Minibinder design against a periplasmic heavy metal sensor

Target, a Pseudomonadota periplasmic heavy metal sensor (possibly one domain of it): MAKADELNGVPGPVHLLEMKAEISLTSEQISKIEELQSKMKKQAIAKGKELIALETELERHFMERAITAPLLHELLGEIDTTRSELRYIHLSTHLQTPKLLSEQQISRYNQLRGYSSSQDPCDNIPEGHDPEMFRKHNNCS

Starting binder, 77 residues: DLIERLMEEFIAELFELFENVDSLDEFLDVAWELARDFARKFREESGEDSEEDIRRFISFLTVALTSALEFYYDYFQ

Structure prediction before any mutation:
Amino acid sequence: MAKADELNGVPGPVHLLEMKAEISLTSEQISKIEELQSKMKKQAIAKGKELIALETELERHFMERAITAPLLHELLGEIDTTRSELRYIHLSTHLQTPKLLSEQQISRYNQLRGYSSSQDPCDNIPEGHDPEMFRKHNNCS
Amino acid sequence: DLIERLMEEFIAELFELFENVDSLDEFLDVAWELARDFARKFREESGEDSEEDIRRFISFLTVALTSALEFYYDYFQ
């Protein structure tokens, strides 16, 4: 269930606020992240209500033996659209968080979460490298 | 009808819960209790002679809760 944003070092506001001390967020950064979180929550609640209503409507039609192939296609299409919009709300919020952080804070966050900014956890350090930096970058792997 | 009314109430309270919790763990604990309370409410109001109606209501609770958990898990990331 890893999200593309988490695997690519684009942190979300909830996790950023959980780690505010560890990544040294300023008060101004915290305030802006809280605004972003609040905006995301409002949008997600609206779409979440739509999703749950659609899923329970689908269940109701099956239980009442009133489902037809056209109705099933229609409801699944609406569910897919709503899920896509929920995912967009979540991912687009993650696109905003890097704008509020320094590159060092993003790197620190990913380090603490166990994410690597390199392509492969087992990539090589070129000749003339520091082994300590290599281990820092991945659990070599 | 009774199923429809209680499901509307459950969904409303579920979203109110989401607005007032700060973590997924807290949401899970309270959402589970809310579902149990509504199952109990249904049994009390339905007369409990209809095992099918009870099963249908539990199915609706399950759908709503699983959908909400999937959605709320993503939010708390």

The site was mostly helical. Binder helix 1 lay along the target's Lys41, Ile45, Gly48, Lys49 and Ile52. Binder helix 3 ran from the target's Met63 and Glu59 to its Arg83 and Leu86, and the binder's tail reached the target's Lys3 and His90. All structures and outcomes here reflect a computational view of the interface, and none came from the lab.

Each round edited the best binder so far, called the incumbent. Edited positions are always the binder's.

Round 1 made Asn20→Val/Tyr73→Trp. Asn20 had grazed the target's Lys41, and Tyr73 had no stable partner. The variant was predicted to bind far more loosely than the incumbent. It could not be placed reliably on the target, so no contacts explained the loss.

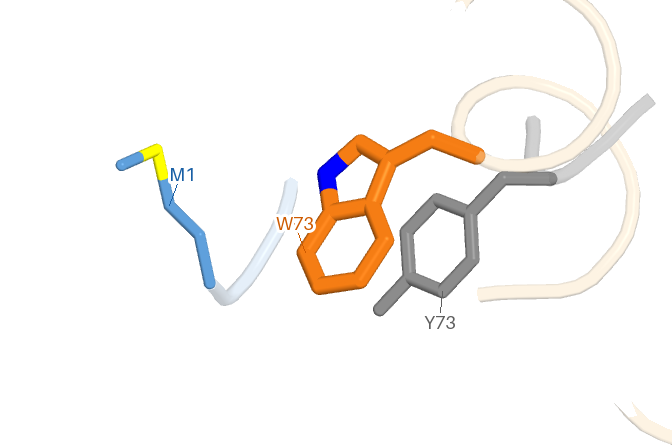
Tyr73→Trp near target Met1, with the old side chain gray, the new one orange and target residues blue. Only one of the repeated predictions is pictured each time, with dashes for its possible hydrogen bonds; the description keeps to bonds found in a majority of the models.

Round 2 tried Asn20→Glu/Gln77→Met, again replacing the asparagine beside the target's Lys41. Gln77 had made a backbone hydrogen bond with the target's His15. Engineered into the incumbent, the pair was predicted to loosen binding. The pose was again uncertain. Both rounds had removed Asn20, which may have mattered to the binder's own shape, but it was never changed alone.

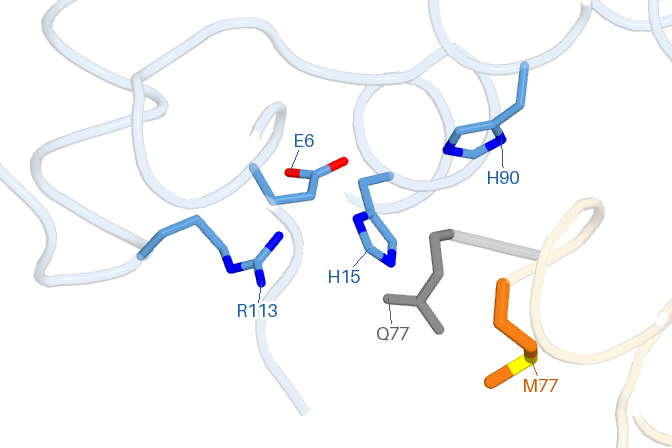
Gln77→Met with target Glu6, His15, His90 and Arg113.

Round 3 evaluated Leu28→Lys/Phe76→Leu. Leu28, in helix 2, had no lasting target contact, and Phe76 had brushed the target's Val14 and His15. This binder was predicted to bind more strongly and became the incumbent. The pose shifted, putting Leu76 against the target's Lys41 and Ile45 and binder Phe18 against target Ile52, while Lys28 stayed out of contact. Leucine plausibly anchored the tail on that greasy surface, though the edits were not separated.

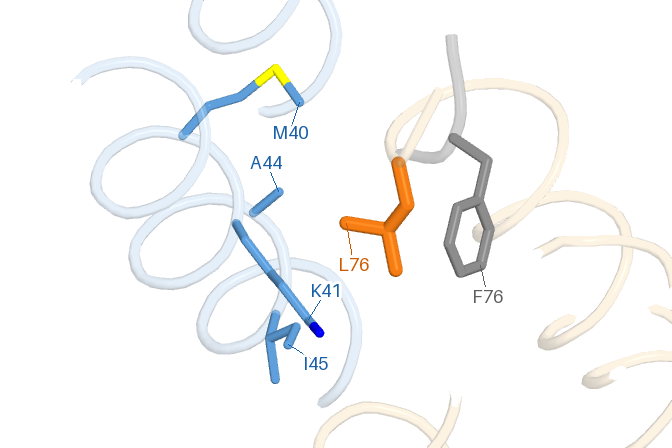
Phe76→Leu with target Met40, Lys41, Ala44 and Ile45, the old binder superimposed on the new pose.

Round 4 made Glu4→Asp/Ser67→Met. Glu4 had no regular partner, and Ser67 had rested on the target's Glu55. Binding was likely looser by prediction, and the incumbent stayed. Asp4 gained a salt bridge to target Arg60 and Met67 still met target Glu55, but binder Ser59 lost its hydrogen bond to target Glu59. The longer methionine may have nudged helix 3 away.

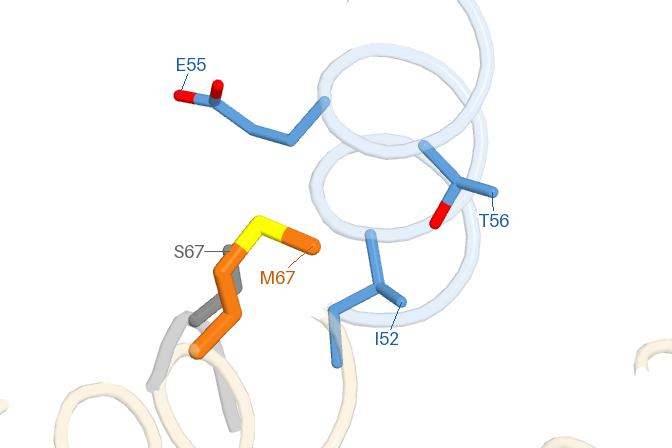
Ser67→Met with target Ile52, Glu55 and Thr56.

Round 5 tried Val63→Pro/Tyr75→Arg. Val63 had sat against the target's Glu55, Thr56 and Glu59, and Tyr75 against its Leu86 and Arg87. These edits were predicted to loosen binding greatly. No dependable pose emerged. Proline probably disrupted helix 3, and arginine would have brought positive charge near target Arg87, so either could have been responsible.

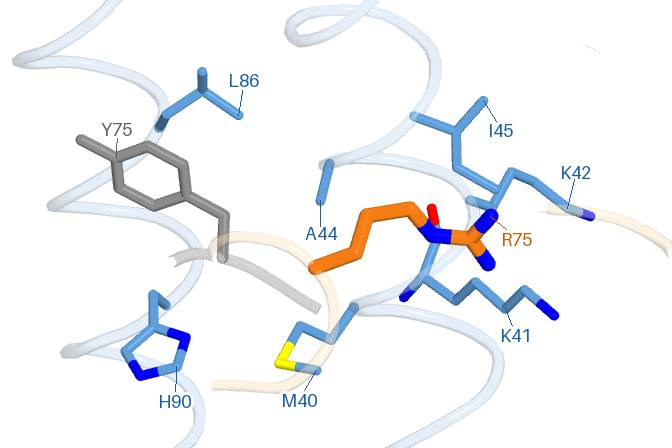
Tyr75→Arg with target Met40, Lys41, Ile45, Leu86 and His90, the variant superimposed on the earlier pose.

Round 6 evaluated Phe15→Trp/Phe60→Gly. Phe15 had covered the target's Lys49 and Ile52, and Phe60 its Thr56. This binder was expected to bind far more weakly. Trp15 spread onto target Ile45 and Gly48, but binder Phe71 and Leu76 both lost Ile45, and Gly60 scarcely reached target Thr56. Tryptophan may have crowded its neighbors, or flexible glycine may have destabilized helix 3.

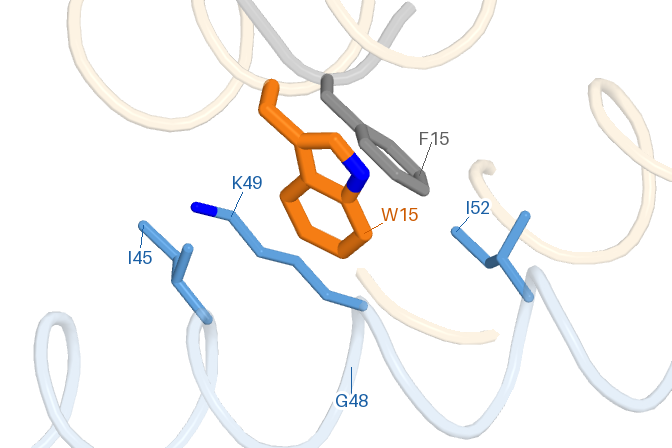
Phe15→Trp with target Ile45, Gly48, Lys49 and Ile52.

Round 7 made Phe60→Ala/Tyr75→Phe, at residues touching the target's Thr56 and its Leu86 and Arg87, respectively. Predicted binding was on par with the incumbent, which was retained. Phe75 kept the tyrosine's partners, while Ala60 only skimmed target Glu59. Neither the ring at 60 nor the hydroxyl at 75 seemed essential, and alanine, unlike glycine, suits a helix.

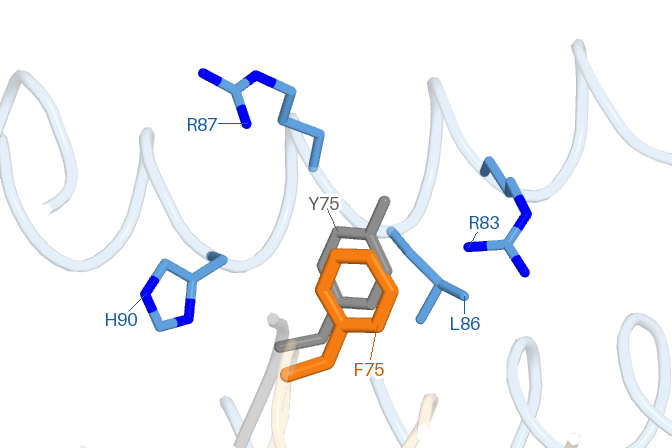
Tyr75→Phe with target Arg83, Leu86, Arg87 and His90.

Round 8 tried Phe15→Leu/Asp74→Arg. Phe15 had lain on the target's Lys49 and Ile52, and Asp74 had a backbone hydrogen bond with its Lys3. In the incumbent, the pair was predicted to loosen binding and was dropped. Leu15 kept the same partners. Arg74 formed a backbone hydrogen bond with target His90 instead and came close to target Arg83, so repulsion between like charges was a plausible cause.

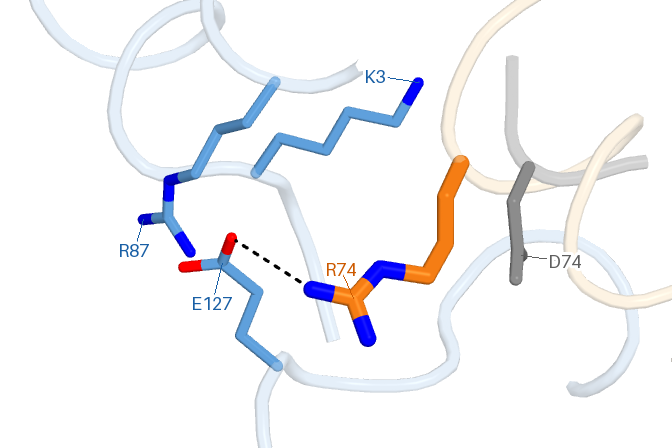
Asp74→Arg with target Lys3, Arg87 and Glu127.

Round 9 evaluated Met7→Phe/Asp74→Glu. Met7 had only grazed the target's Arg60 and Met63, and Asp74 had its backbone bond with target Lys3. This binder was computed to bind more strongly and took over as incumbent. Phe7 settled on target Thr56, Glu74 kept the Lys3 bond, and binder Phe60 gained the target's Glu59, Arg60 and Met63. The new ring may have firmed up that end of the interface, though glutamate could also have contributed.

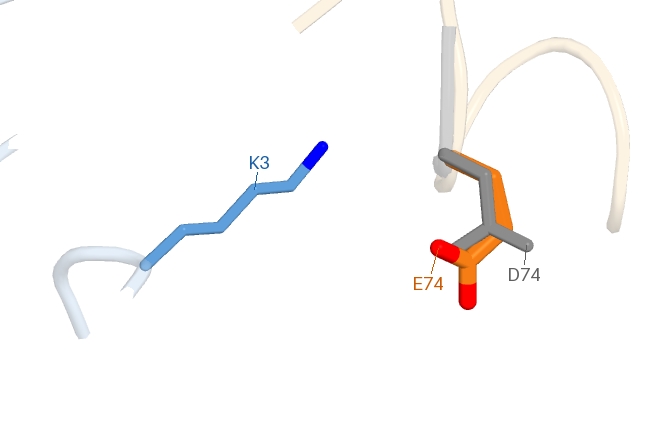
Asp74→Glu with target Lys3.

Round 10 made Ser59→Leu/Phe71→Ala/Tyr75→Phe. Ser59 had hydrogen-bonded to the target's Glu59, Phe71 had nestled among its Ala44, Ile45, Gly48 and Leu86, and Tyr75 had lain on its Leu86 and Arg87. Modelled binding was about level, so the incumbent stayed. The pose moved: Ala71 kept only target Leu86, Phe75 swung to target Val14, Gln37, Met40 and Lys41, and Leu59 met target Glu59 and Met63. The new packing perhaps offset the missing ring.

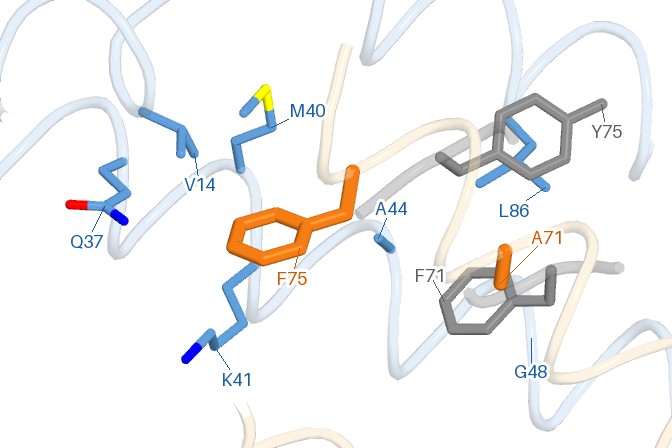
Tyr75→Phe/Phe71→Ala with target Val14, Gln37, Met40, Lys41, Ala44, Gly48 and Leu86.

Round 11 tried Ser67→Tyr/Leu76→Tyr. Ser67 had touched the target's Glu55, and Leu76 its Lys41 and Ile45. Together the edits were predicted to loosen binding and were discarded. Tyr67 added a hydrogen bond to target Glu55 and Tyr76 kept the leucine's partners, but binder Phe18 lost target Ile52. Bulk at 67 may again have disturbed the fit, as might the return of a ring at 76.

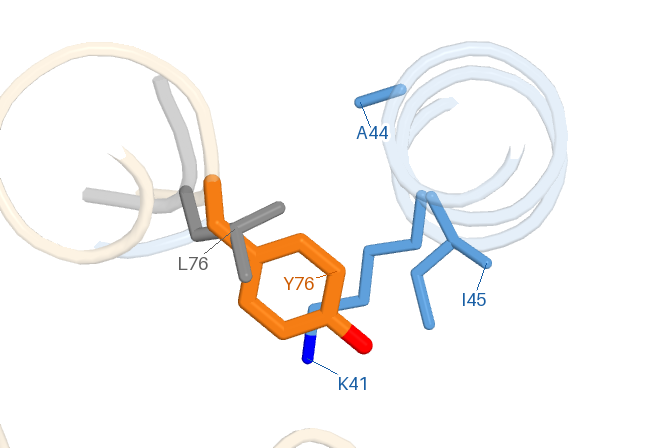
Leu76→Tyr with target Lys41, Ala44 and Ile45.

Round 12 evaluated Phe71→Tyr/Tyr75→Phe. Phe71 had occupied the patch formed by the target's Ala44, Ile45, Gly48 and Leu86, with Tyr75 on target Leu86 and Arg87. This binder was predicted to bind far more weakly. Tyr71 retained only Leu86, and Phe75 moved to target Met40, Ala44 and His90. Since Phe75 had been tolerated earlier, the likelier cause was the hydroxyl at 71, which this tight, nonpolar patch probably could not accommodate.

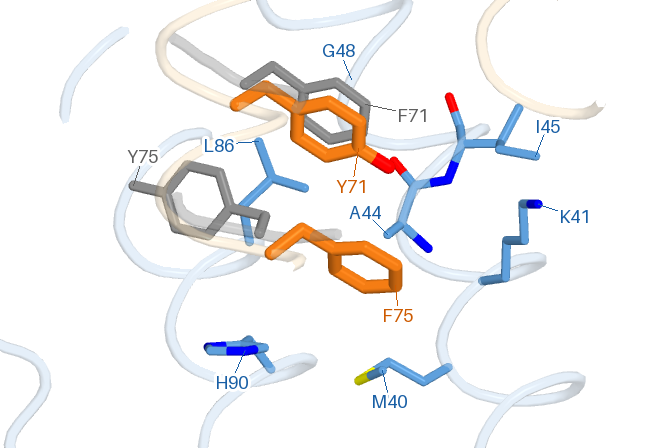
Tyr75→Phe/Phe71→Tyr with target Met40, Lys41, Ala44, Ile45, Gly48, Leu86 and His90.

Round 13 made Phe15→Val/Tyr75→Phe. The old rings had touched the target's Lys49 and Ile52, and its Leu86 and Arg87, respectively. The prediction was for looser binding than the incumbent's. Val15 reached only Lys49, Phe75 traded target Arg87 for His90, and binder Glu74 lost its bond with target Lys3. Thinner cover over Ile52 and an unsettled tail may both have counted.

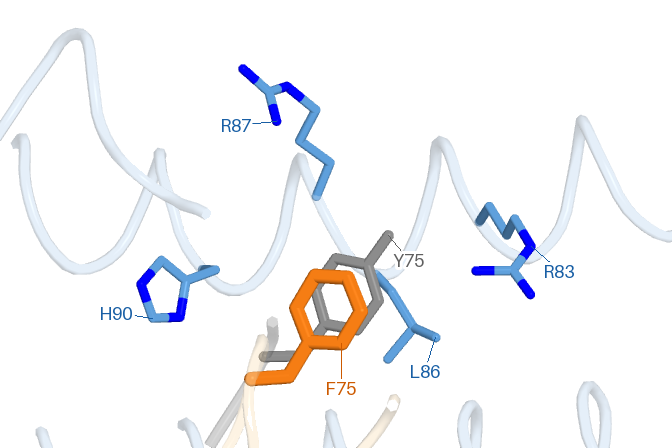
Tyr75→Phe with target Arg83, Leu86, Arg87 and His90.

Round 14 tried Phe15→Asp/Phe18→Trp. Phe15 had contacted the target's Lys49 and Ile52, while Phe18 had leaned on its Ile45 and Ile52 and made a backbone hydrogen bond with its Lys41. Built into the incumbent, the edits were expected to loosen binding. Asp15 touched Lys49 without forming a salt bridge, and Trp18 kept the isoleucines but lost the hydrogen bond. A charge beside this greasy ridge, or the larger ring, probably fitted poorly.

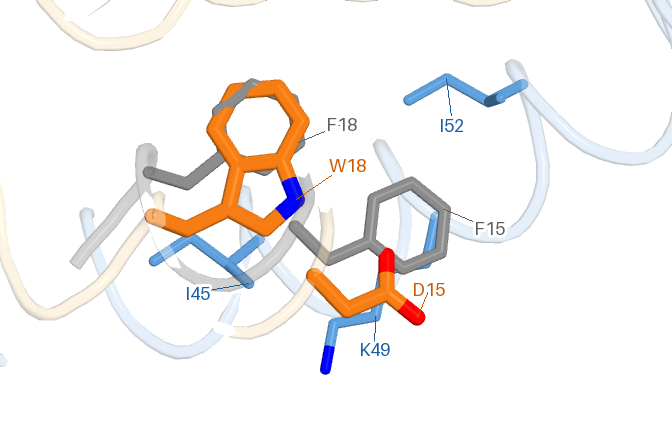
Phe18→Trp/Phe15→Asp with target Ile45, Lys49 and Ile52.

Round 15 evaluated Phe15→Val/Leu24→Phe/Ser67→Thr. Phe15 had covered the target's Lys49 and Ile52, Leu24 had no persistent target contact, and Ser67 had rested on target Glu55. This binder was predicted to bind more strongly and became the incumbent. Val15 again reached only Lys49, and Phe24 stayed off the target. Thr67 lay against target Leu51 and Ile52, and binder Glu19 gained a backbone hydrogen bond with target Lys41. Threonine's methyl group may have restored the cover over Ile52 missing in round 13, although an internal effect of Phe24 was not excluded.

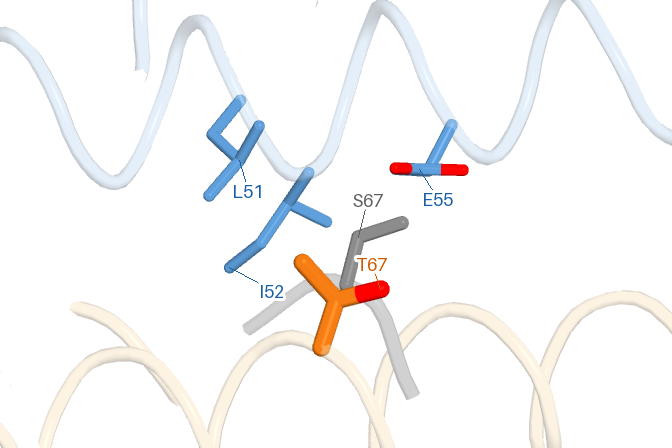
Ser67→Thr with target Leu51, Ile52 and Glu55.

Round 16 made Phe18→Tyr/Tyr73→Leu. Phe18 had held the target's Ile45 and Ile52, with a backbone bond to its Lys41, and Tyr73 had brushed its His137. Computed binding was looser, leaving the incumbent in place. Tyr18 lost Ile52, and Leu73 merely grazed target Lys3. Target Lys41 also lost its hydrogen bond with binder Glu19 and its salt bridge with binder Asp22. The hydroxyl may have displaced the end of helix 1.

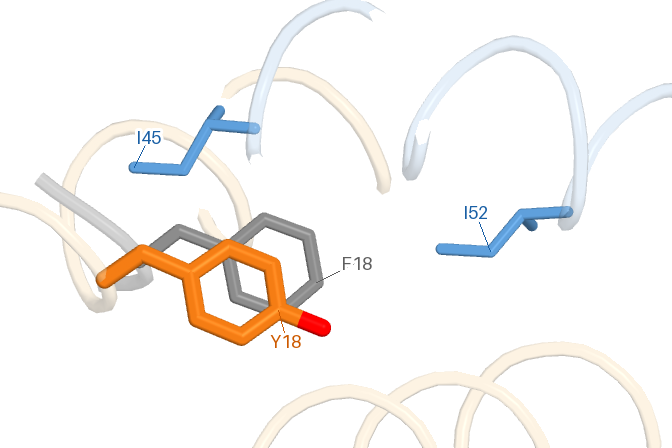
Phe18→Tyr with target Ile45 and Ile52.

Round 17 tried Phe60→Thr/Leu69→Ile. Phe60 had spanned the target's Thr56, Glu59, Arg60 and Met63, and Leu69 had skimmed its Met133. The pair was predicted to preserve binding, and the incumbent was kept. Thr60 held only Thr56, which binder Val63 now touched too, and Ile69 had no steady partner. As in round 7, the ring at 60 appeared dispensable.

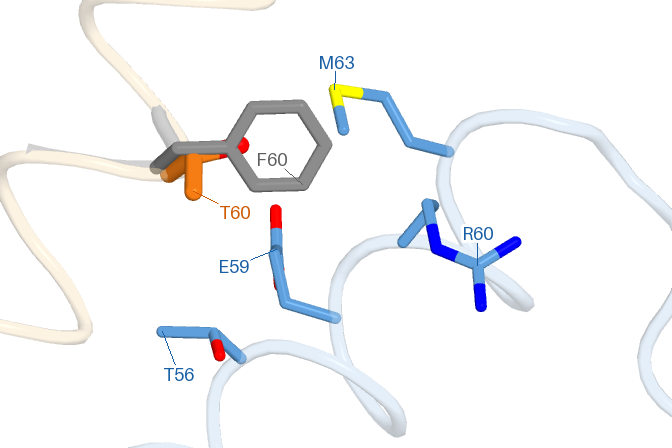
Phe60→Thr with target Thr56, Glu59, Arg60 and Met63.

The best design came from round 15 and carried Met7→Phe/Phe15→Val/Leu24→Phe/Leu28→Lys/Ser67→Thr/Asp74→Glu/Phe76→Leu. It was predicted to bind far more strongly than the start, with a confidently modelled interface.

Its sequence: DLIERLFEEFIAELVELFENVDSFDEFKDVAWELARDFARKFREESGEDSEEDIRRFISFLTVALTTALEFYYEYLQ

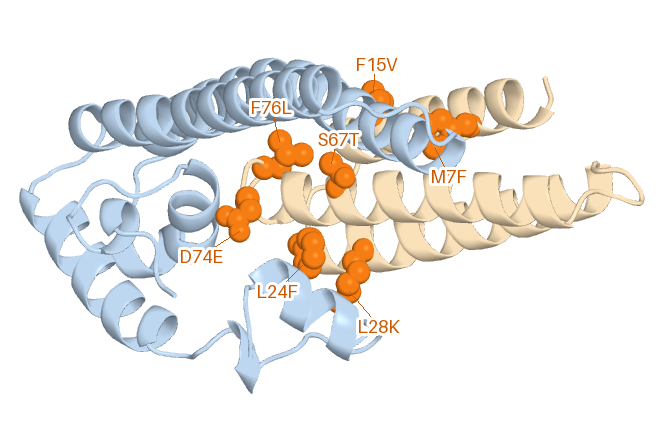
The final complex, with the target pale blue, the binder pale orange and side chains that differ from the start as orange spheres.

The predictions favored nonpolar cover over the target's Ile45, Gly48, Leu51 and Ile52, supplied by binder Phe18, Phe71, Leu76 and a compact Thr67. Valine sufficed at binder position 15 alongside Thr67 and Phe24. Farther out, they favored binder Phe7 on target Thr56 and an aromatic ring at 75 on target Leu86 and Arg87, while position 60 tolerated alanine or threonine.

Around this core, the favored binder presented acidic residues to the target's basic ones: Glu19 and Asp22 near Lys41, Glu70 against Arg83, and Glu74 near Lys3. The predictions disfavored binders with tyrosine at 18 or 71, bulky residues at 67, arginine at 74 or 75, or proline or glycine within helix 3. Because edits always came in combination, each of these preferences remained an inference.